# Swapping residues in a nanobody against a phage-associated DNA packaging protein

The target was a phage-associated DNA packaging protein from Ligilactobacillus.

Target sequence: MDKEILLDDLKLSLRIDGDDDDRLLNSYINAAEVYIKTAVGGDDGFWQQEDVIAVQKIAILALAGAYYDYRVALQDVMTYPINLTLNAIISQLRGKLALYEEGDNDA

Starting nanobody, numbered sequentially along the chain: EVQLVESGGGLVQPGRSLTLSCAASGFDVEYYIMGWYRQAPGKQRELVAAIISSDTRYADSVKGRFTISRDNAKNSIYLQMNSLRPEDTALYYCAALDVARGYDYWGQGTQVTVSS

Structure prediction before any mutation:
């Protein structure tokens, strides 16, 4: 997945102008990617499928955006509505993984 | 299961130093929002320090005196507390924020008492 495109899309969704936070935003993108892959599982083949990449991008942008928003709030209450959206996306990815693994059993 | 276990609290004189430790299990501290919070009797719990990936933040009252750090190999975070003051007396909690699930994980806390 092209990290420069992810960064540009993240900045657009957060309405960030300029490059001052690029290193920080890239670190959030990396953390989000690891979280999502760990929560779902799967091998490199699964994560290279175009429909999986499209859904993964949505999850990465949502979670990295939440890290950025939380950075300014830093509170002990996690009531962001984004958690319902992320749970749905992770469930969709797990469903796609189950189908992918059924196909793999044919090998 | 997620667990957070704090240690390192104690009774110290003003001006001394302490290091708090928080050992985590069930997740990798490198990829979570991790923080130290404190609560004095009769007061609301307040943020002391947080670490998000490579970014750190501090409450104004502790900036320059406290340092949060992470050791990924030990899956732990630390709070180095220098130049301790009586107003730093509190129960200190380690926290991990799971943004995707909308849930916070908390340790049981370690007491820090700064007194002559």
């Amino acid at each position: 997945m092209d990290k420069e495109i992810l960064l540009d899309d993240l900045k657009l969704s957060l309405r960030i102008d300029g490059d001052d936070d690029d290193r920080l935003l890239n670190s959030y993108i990396n953390a989000a990617e690891v979280y999502i892959k760990t929560a779902v599982g799967g091998d490199d083949g699964f994560w290279q499928q175009e429909d999986v990449i499209a859904v993964q991008k949505i999850a990465i942008l949502a979670l990295a955006g939440a890290y950025y928003d939380y950075r300014v709030a830093l509170q002990d209450v996690m009531t962001y509505p984004i958690n319902l959206t992320l749970n749905a996306i992770i469930s969709q990815l797990r469903g796609k993984l189950a189908l992918y693994e059924e196909g793999d059993n044919d090998a | 299961e997620v667990q957070l276990v704090e240690s390192g609290g104690g009774l110290v004189q003003p001006g001394r130093s302490l290091t708090l430790s928080c050992a985590a299990s069930g997740f990798d501290v490198e990829y979570y929002i991790m923080g130290w919070y404190r609560q004095a009797p009769g007061k609301q719990r307040e943020l002391v320090a947080a670490i998000i990936s490579s970014d750190t933040r501090y409450a104004d009252s502790v900036k320059g005196r406290f340092t949060i750090s992470r050791d990924n190999a030990k899956n732990s975070i630390y709070l180095q507390m220098n130049s301790l003051r009586p107003e730093d007396t509190a129960l200190y909690y380690c926290a991990a924020l799971d943004v995707a699930r909308g849930y916070d994980y908390w340790g049981q806390g370690t007491q820090v008492t700064v007194s002559s």

All structures and effects on binding described here came from computer prediction, not from laboratory measurement.

## A100P

The first mutant replaced A100 in the binder's CDR3, which had no assignable contacts because the starting nanobody could not be placed reliably. Computed binding went up, making this mutant the incumbent, the design on which further swaps were made. P100 rested against target Y35, L63 and L86, and its backbone hydrogen-bonded to target N87. Proline probably stiffened the loop in a shape suited to this hydrophobic patch.

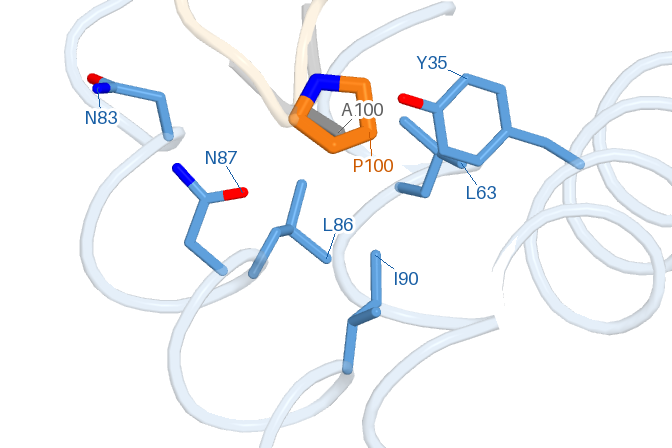
A100P beside target Y35, L63, N83, L86, N87 and I90, with the old side chain gray, the new one orange and target residues blue. Here and below, any dashes link polar atoms that lie close in one sampled model; the description keeps to bonds found in a majority of the models.

## R57Q

Binder R57, in CDR2, lay against target L74 and the similarly charged R71. Glutamine was predicted to be harmful and was discarded. The mutant had no dependable pose, suggesting that arginine's contacts outweighed any charge repulsion.

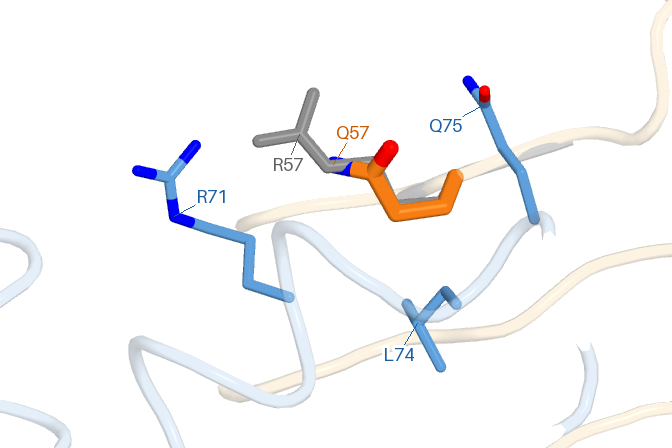
R57Q overlaid on the incumbent's pose, near target R71, L74 and Q75.

## D104S

Binder D104, in CDR3, had no consistent target partner. With serine, computed binding stayed about level, and the incumbent remained. S104 hydrogen-bonded to the backbone of target M78 and binder L47, L97 and V99 gained contacts, but these additions brought no clear advantage.

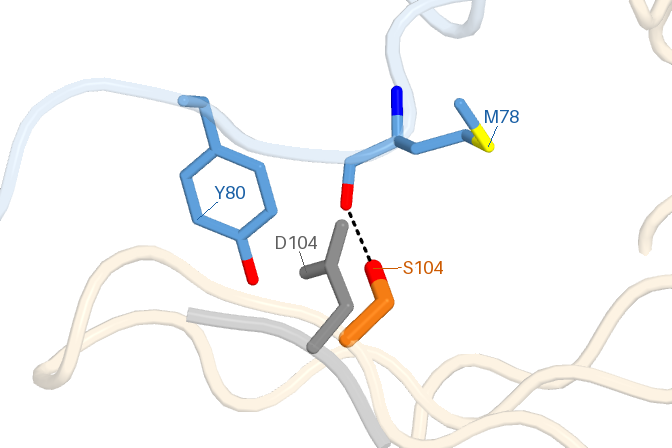
D104S beside target M78 and Y80.

## Y31L/S53A/Y103L

Binder Y31 in CDR1 touched target A31 and V34, S53 in CDR2 hydrogen-bonded to target S27, and Y103 in CDR3 made no lasting contact. Together the swaps were predicted to be helpful, and all three were kept. L31 met target V34, Y35 and T38, A53 sat against target S27, and L103 remained unengaged. Binder P100 also gained a backbone hydrogen bond with target N83. Leucine may have fitted the helix surface better than tyrosine, although no single swap could be credited.

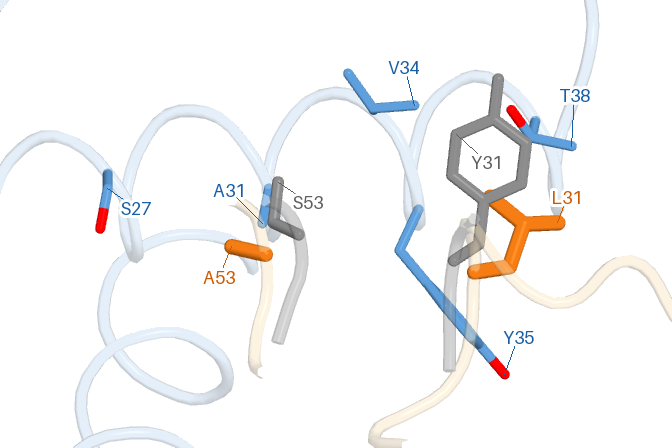
Y31L and S53A near target S27, A31, V34, Y35 and T38, with the old binder overlaid on the new pose.

## Y32F

Binder Y32, in CDR1, no longer touched the target consistently. Removing its hydroxyl raised computed binding and gave a new incumbent. F32 had no regular partner either, but binder L47 reached target Q75 and binder L97 reached target M78. The effect was presumably indirect.

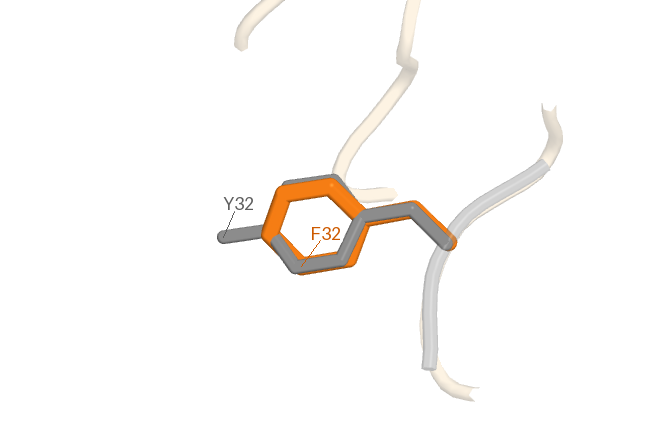
Y32F, with no target residue near enough to draw.

## A53G/S54D

In CDR2, binder A53 leaned on target S27, which binder S54 only grazed. The pair of swaps was predicted to be harmless but offered no clear gain and was not retained. G53 brushed target S27 and A31, while the D54 backbone hydrogen-bonded to S27. Lost packing and new bonding may have balanced out.

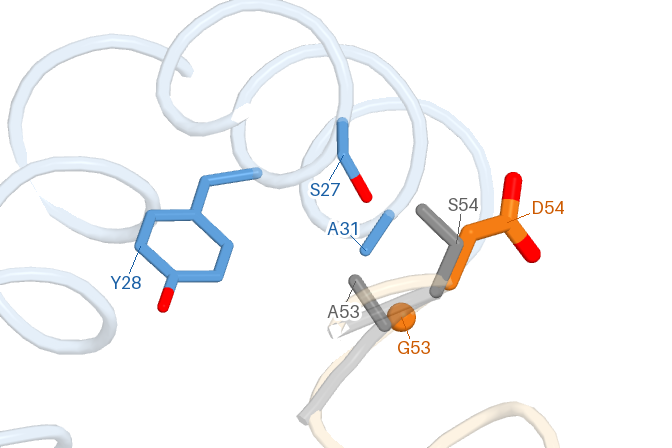
A53G/S54D beside target S27, Y28 and A31.

## L31F

Binder L31 spanned target V34, Y35 and T38. Computed binding fell sharply with phenylalanine, so leucine stayed. F31 held only V34, and binder P100 lost its bond to target N83. Since tyrosine had also missed Y35 and T38, this helix face appeared to suit a branched aliphatic side chain better than a flat ring.

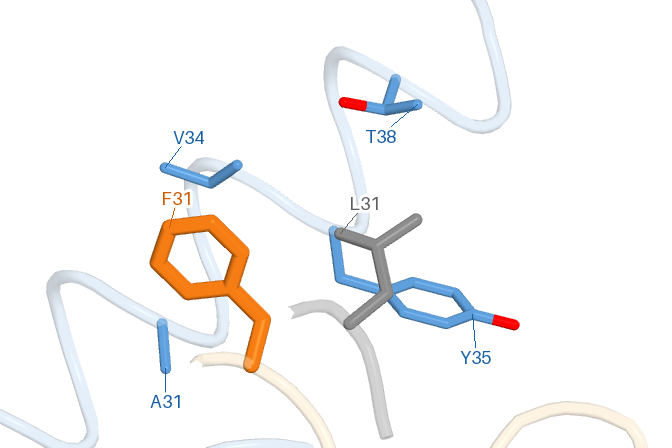
L31F beside target A31, V34, Y35 and T38.

## A53G/R57Q

Binder A53 contacted target S27, and binder R57 contacted target R71. This combination was predicted to be very harmful and was dropped. The nanobody shifted, leaving G53 at the edge of target L12 and Q57 against target K57. The earlier result for R57Q alone made it the likelier cause, though glycine may have contributed.

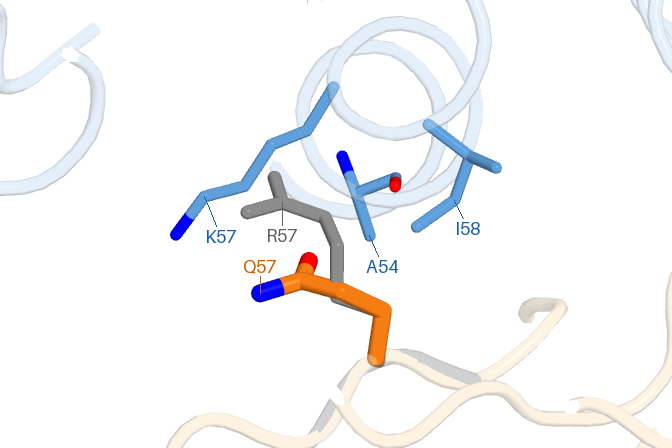
R57Q near target A54, K57 and I58, with the old binder overlaid on the new pose.

## D28G/D104S

Binder D28, in CDR1, had no stable contact, and binder D104 just skimmed target M78. Replacing both aspartates sent computed binding up, and the mutant became the incumbent. Binder S104 and A95 now pressed on target M78, binder Y37 on target V77, and binder I52 on target Y70, while several contacts with target L74 disappeared. A small neutral residue plausibly suited the nonpolar methionine better than a charged one. However, D104S alone had changed little in an earlier incumbent, so D28G or the intervening swaps may have mattered.

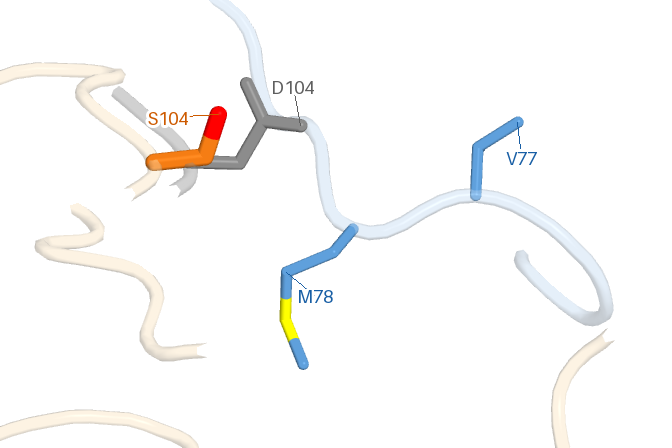
D104S beside target V77 and M78.

## R57W

Binder R57 now hydrogen-bonded to the backbone of target R71, despite their like charges. Tryptophan lowered computed binding and was rejected. W57 lay against target R71 and L74 without making that bond. As neither glutamine nor tryptophan could stand in, arginine's combination of reach and hydrogen-bond donors seemed important.

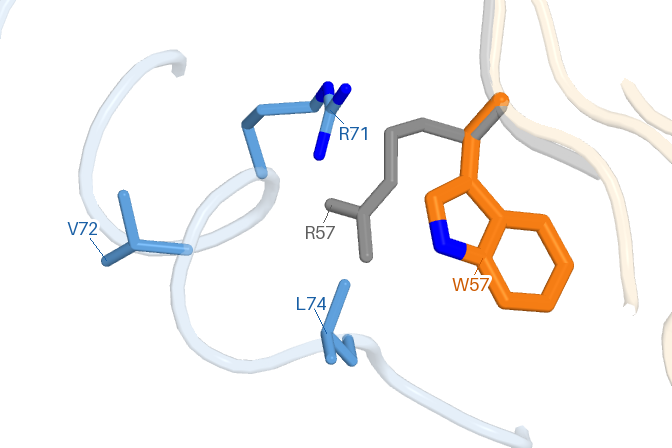
R57W beside target R71, V72 and L74.

## A53G/P100A/S104D

Binder A53 touched target S27 and Y28, and binder S104 touched target M78. Binder P100 sat on target Y35, L63 and L86, with backbone bonds to target N83 and N87. Computed binding went down for the triple mutant, leaving the incumbent in place. A100 kept the hydrophobic partners but neither bond, G53 made only glancing contacts, and D104 let go of M78. Any of these losses could have contributed.

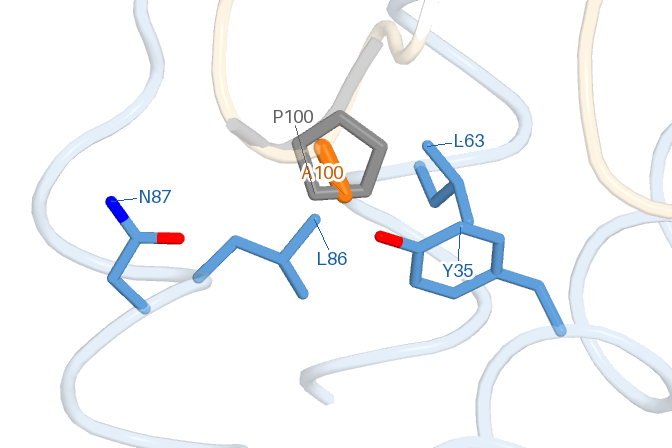
P100A beside target Y35, L63, L86 and N87.

## D55E

Binder D55, in CDR2, touched target L24 and formed a salt bridge with target R71. Lengthening it made little difference to computed binding, and aspartate was retained. E55 still met L24 but lacked the salt bridge, which therefore seemed to contribute little.

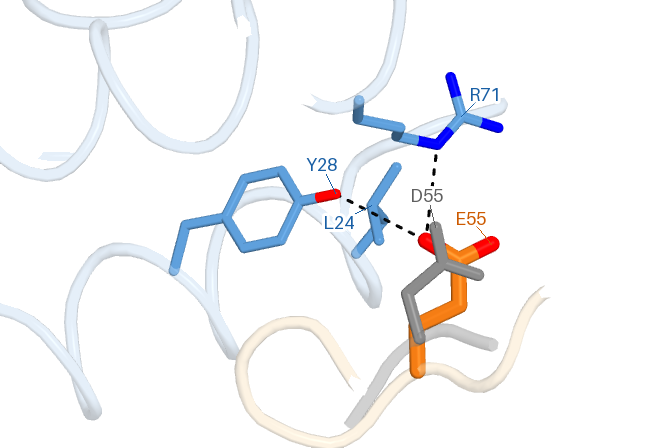
D55E beside target L24, Y28 and R71.

## A53W

The methyl group of binder A53 rested by target S27 and Y28. Tryptophan was predicted to be strongly harmful and was not adopted. W53 reached target Y28, A31 and Y67, but binder I52 lost target Y70. The bulky ring may have pushed CDR2 out of a close fit.

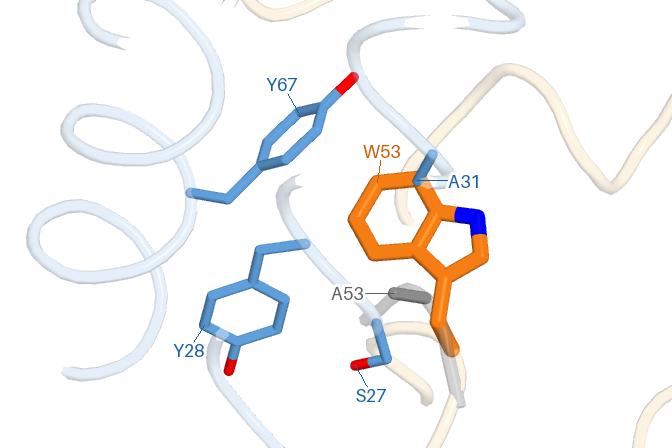
A53W beside target S27, Y28, A31 and Y67.

## I52W

Binder I52, in CDR2, nestled among target Y28, Y67, Y70 and R71. Computed binding was essentially unchanged by tryptophan, so isoleucine stayed. W52 kept those partners and hydrogen-bonded to the Y67 backbone, while binder R57 lost its bond to target R71. This site apparently had room for a large ring, with gains offsetting losses.

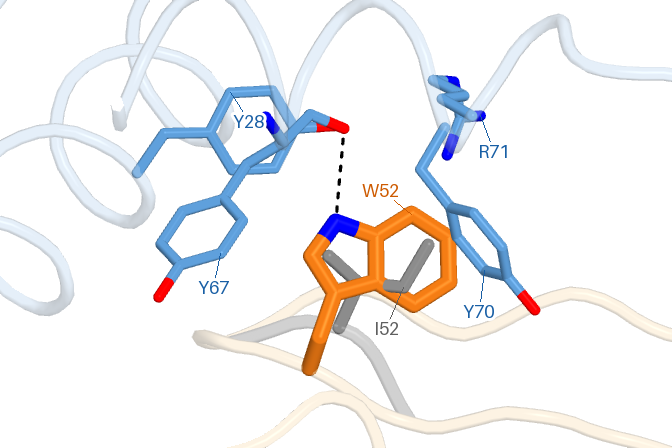
I52W beside target Y28, Y67, Y70 and R71.

## P100M

Binder P100 combined packing against target Y35, L63 and L86 with backbone bonds to target N83 and N87. Methionine drove computed binding steeply down, and proline was kept. M100 touched target Y35, L86, N87 and I90 but gave up L63 and both bonds. Alanine had lacked those bonds too, suggesting that proline supplied a backbone shape that hydrophobicity alone could not replace.

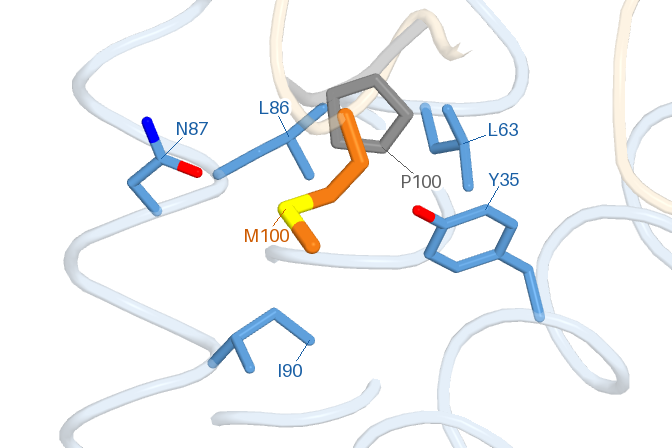
P100M beside target Y35, L63, L86, N87 and I90.

## I33V

Binder I33, in CDR1, contacted target Y67, Y70 and M78. Trimming it to valine was predicted to be roughly neutral, and the incumbent stood. V33 retained Y70 and M78, so the contact with Y67 appeared dispensable.

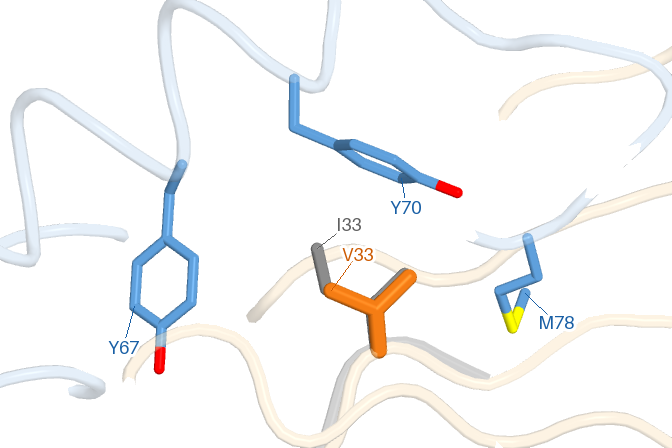
I33V beside target Y67, Y70 and M78.

## I33L

The same I33, lying against target Y67, Y70 and M78, was next swapped for its isomer leucine. A large drop in computed binding ruled this mutant out. L33 touched target Y70 and L74 but missed Y67 and M78. Binder I52 also lost target Y70, and binder R57 lost its bond to target R71. Isoleucine and valine both branch at the beta carbon, so shape probably mattered more than size here.

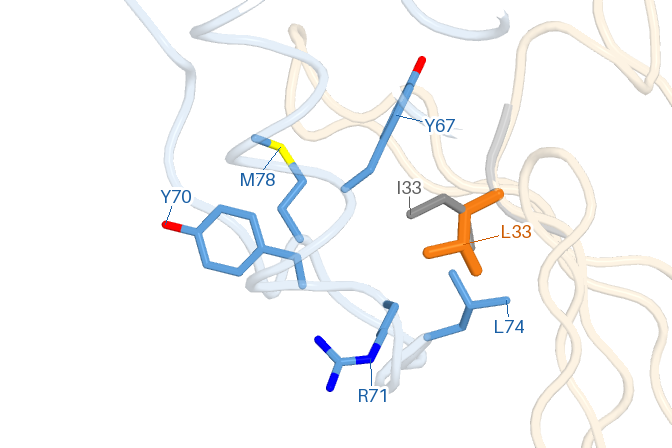
I33L beside target Y67, Y70, R71, L74 and M78.

## D28G/Y31L/Y32F/S53A/A100P/Y103L/D104S

The best design overall was the incumbent established by D28G/D104S. Its computed binding was far above that of the starting nanobody, and its interface was predicted with confidence.

Final sequence: EVQLVESGGGLVQPGRSLTLSCAASGFGVELFIMGWYRQAPGKQRELVAAIIASDTRYADSVKGRFTISRDNAKNSIYLQMNSLRPEDTALYYCAALDVPRGLSYWGQGTQVTVSS

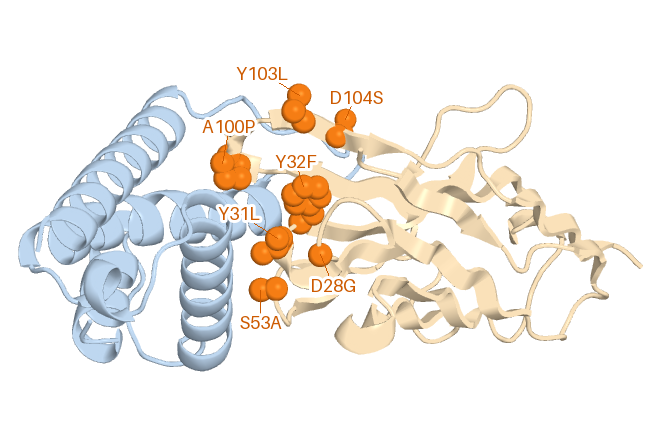
The final complex, with the target pale blue, the binder pale orange and side chains that differ from the start as orange spheres.

The predictions favored a binder that covered the target's hydrophobic surfaces with closely fitted side chains. Proline at 100 served target Y35, L63 and L86 while allowing backbone hydrogen bonds, and leucine at 31 matched target V34, Y35 and T38. Around target Y67 and Y70, the preference was for a beta-branched residue at binder position 33 and a hydrophobic one at 52, where isoleucine and tryptophan both fitted. A small residue at 53 and arginine at 57 suited the rest of CDR2. Binder Y37, A95, L97, W106 and a neutral S104 gathered around target M78, while phenylalanine was preferred to tyrosine at 32 despite lacking a steady contact.

The predictions argued against an aromatic ring at binder position 31, leucine at 33, tryptophan at 53, glutamine or tryptophan at 57, and giving up proline at 100.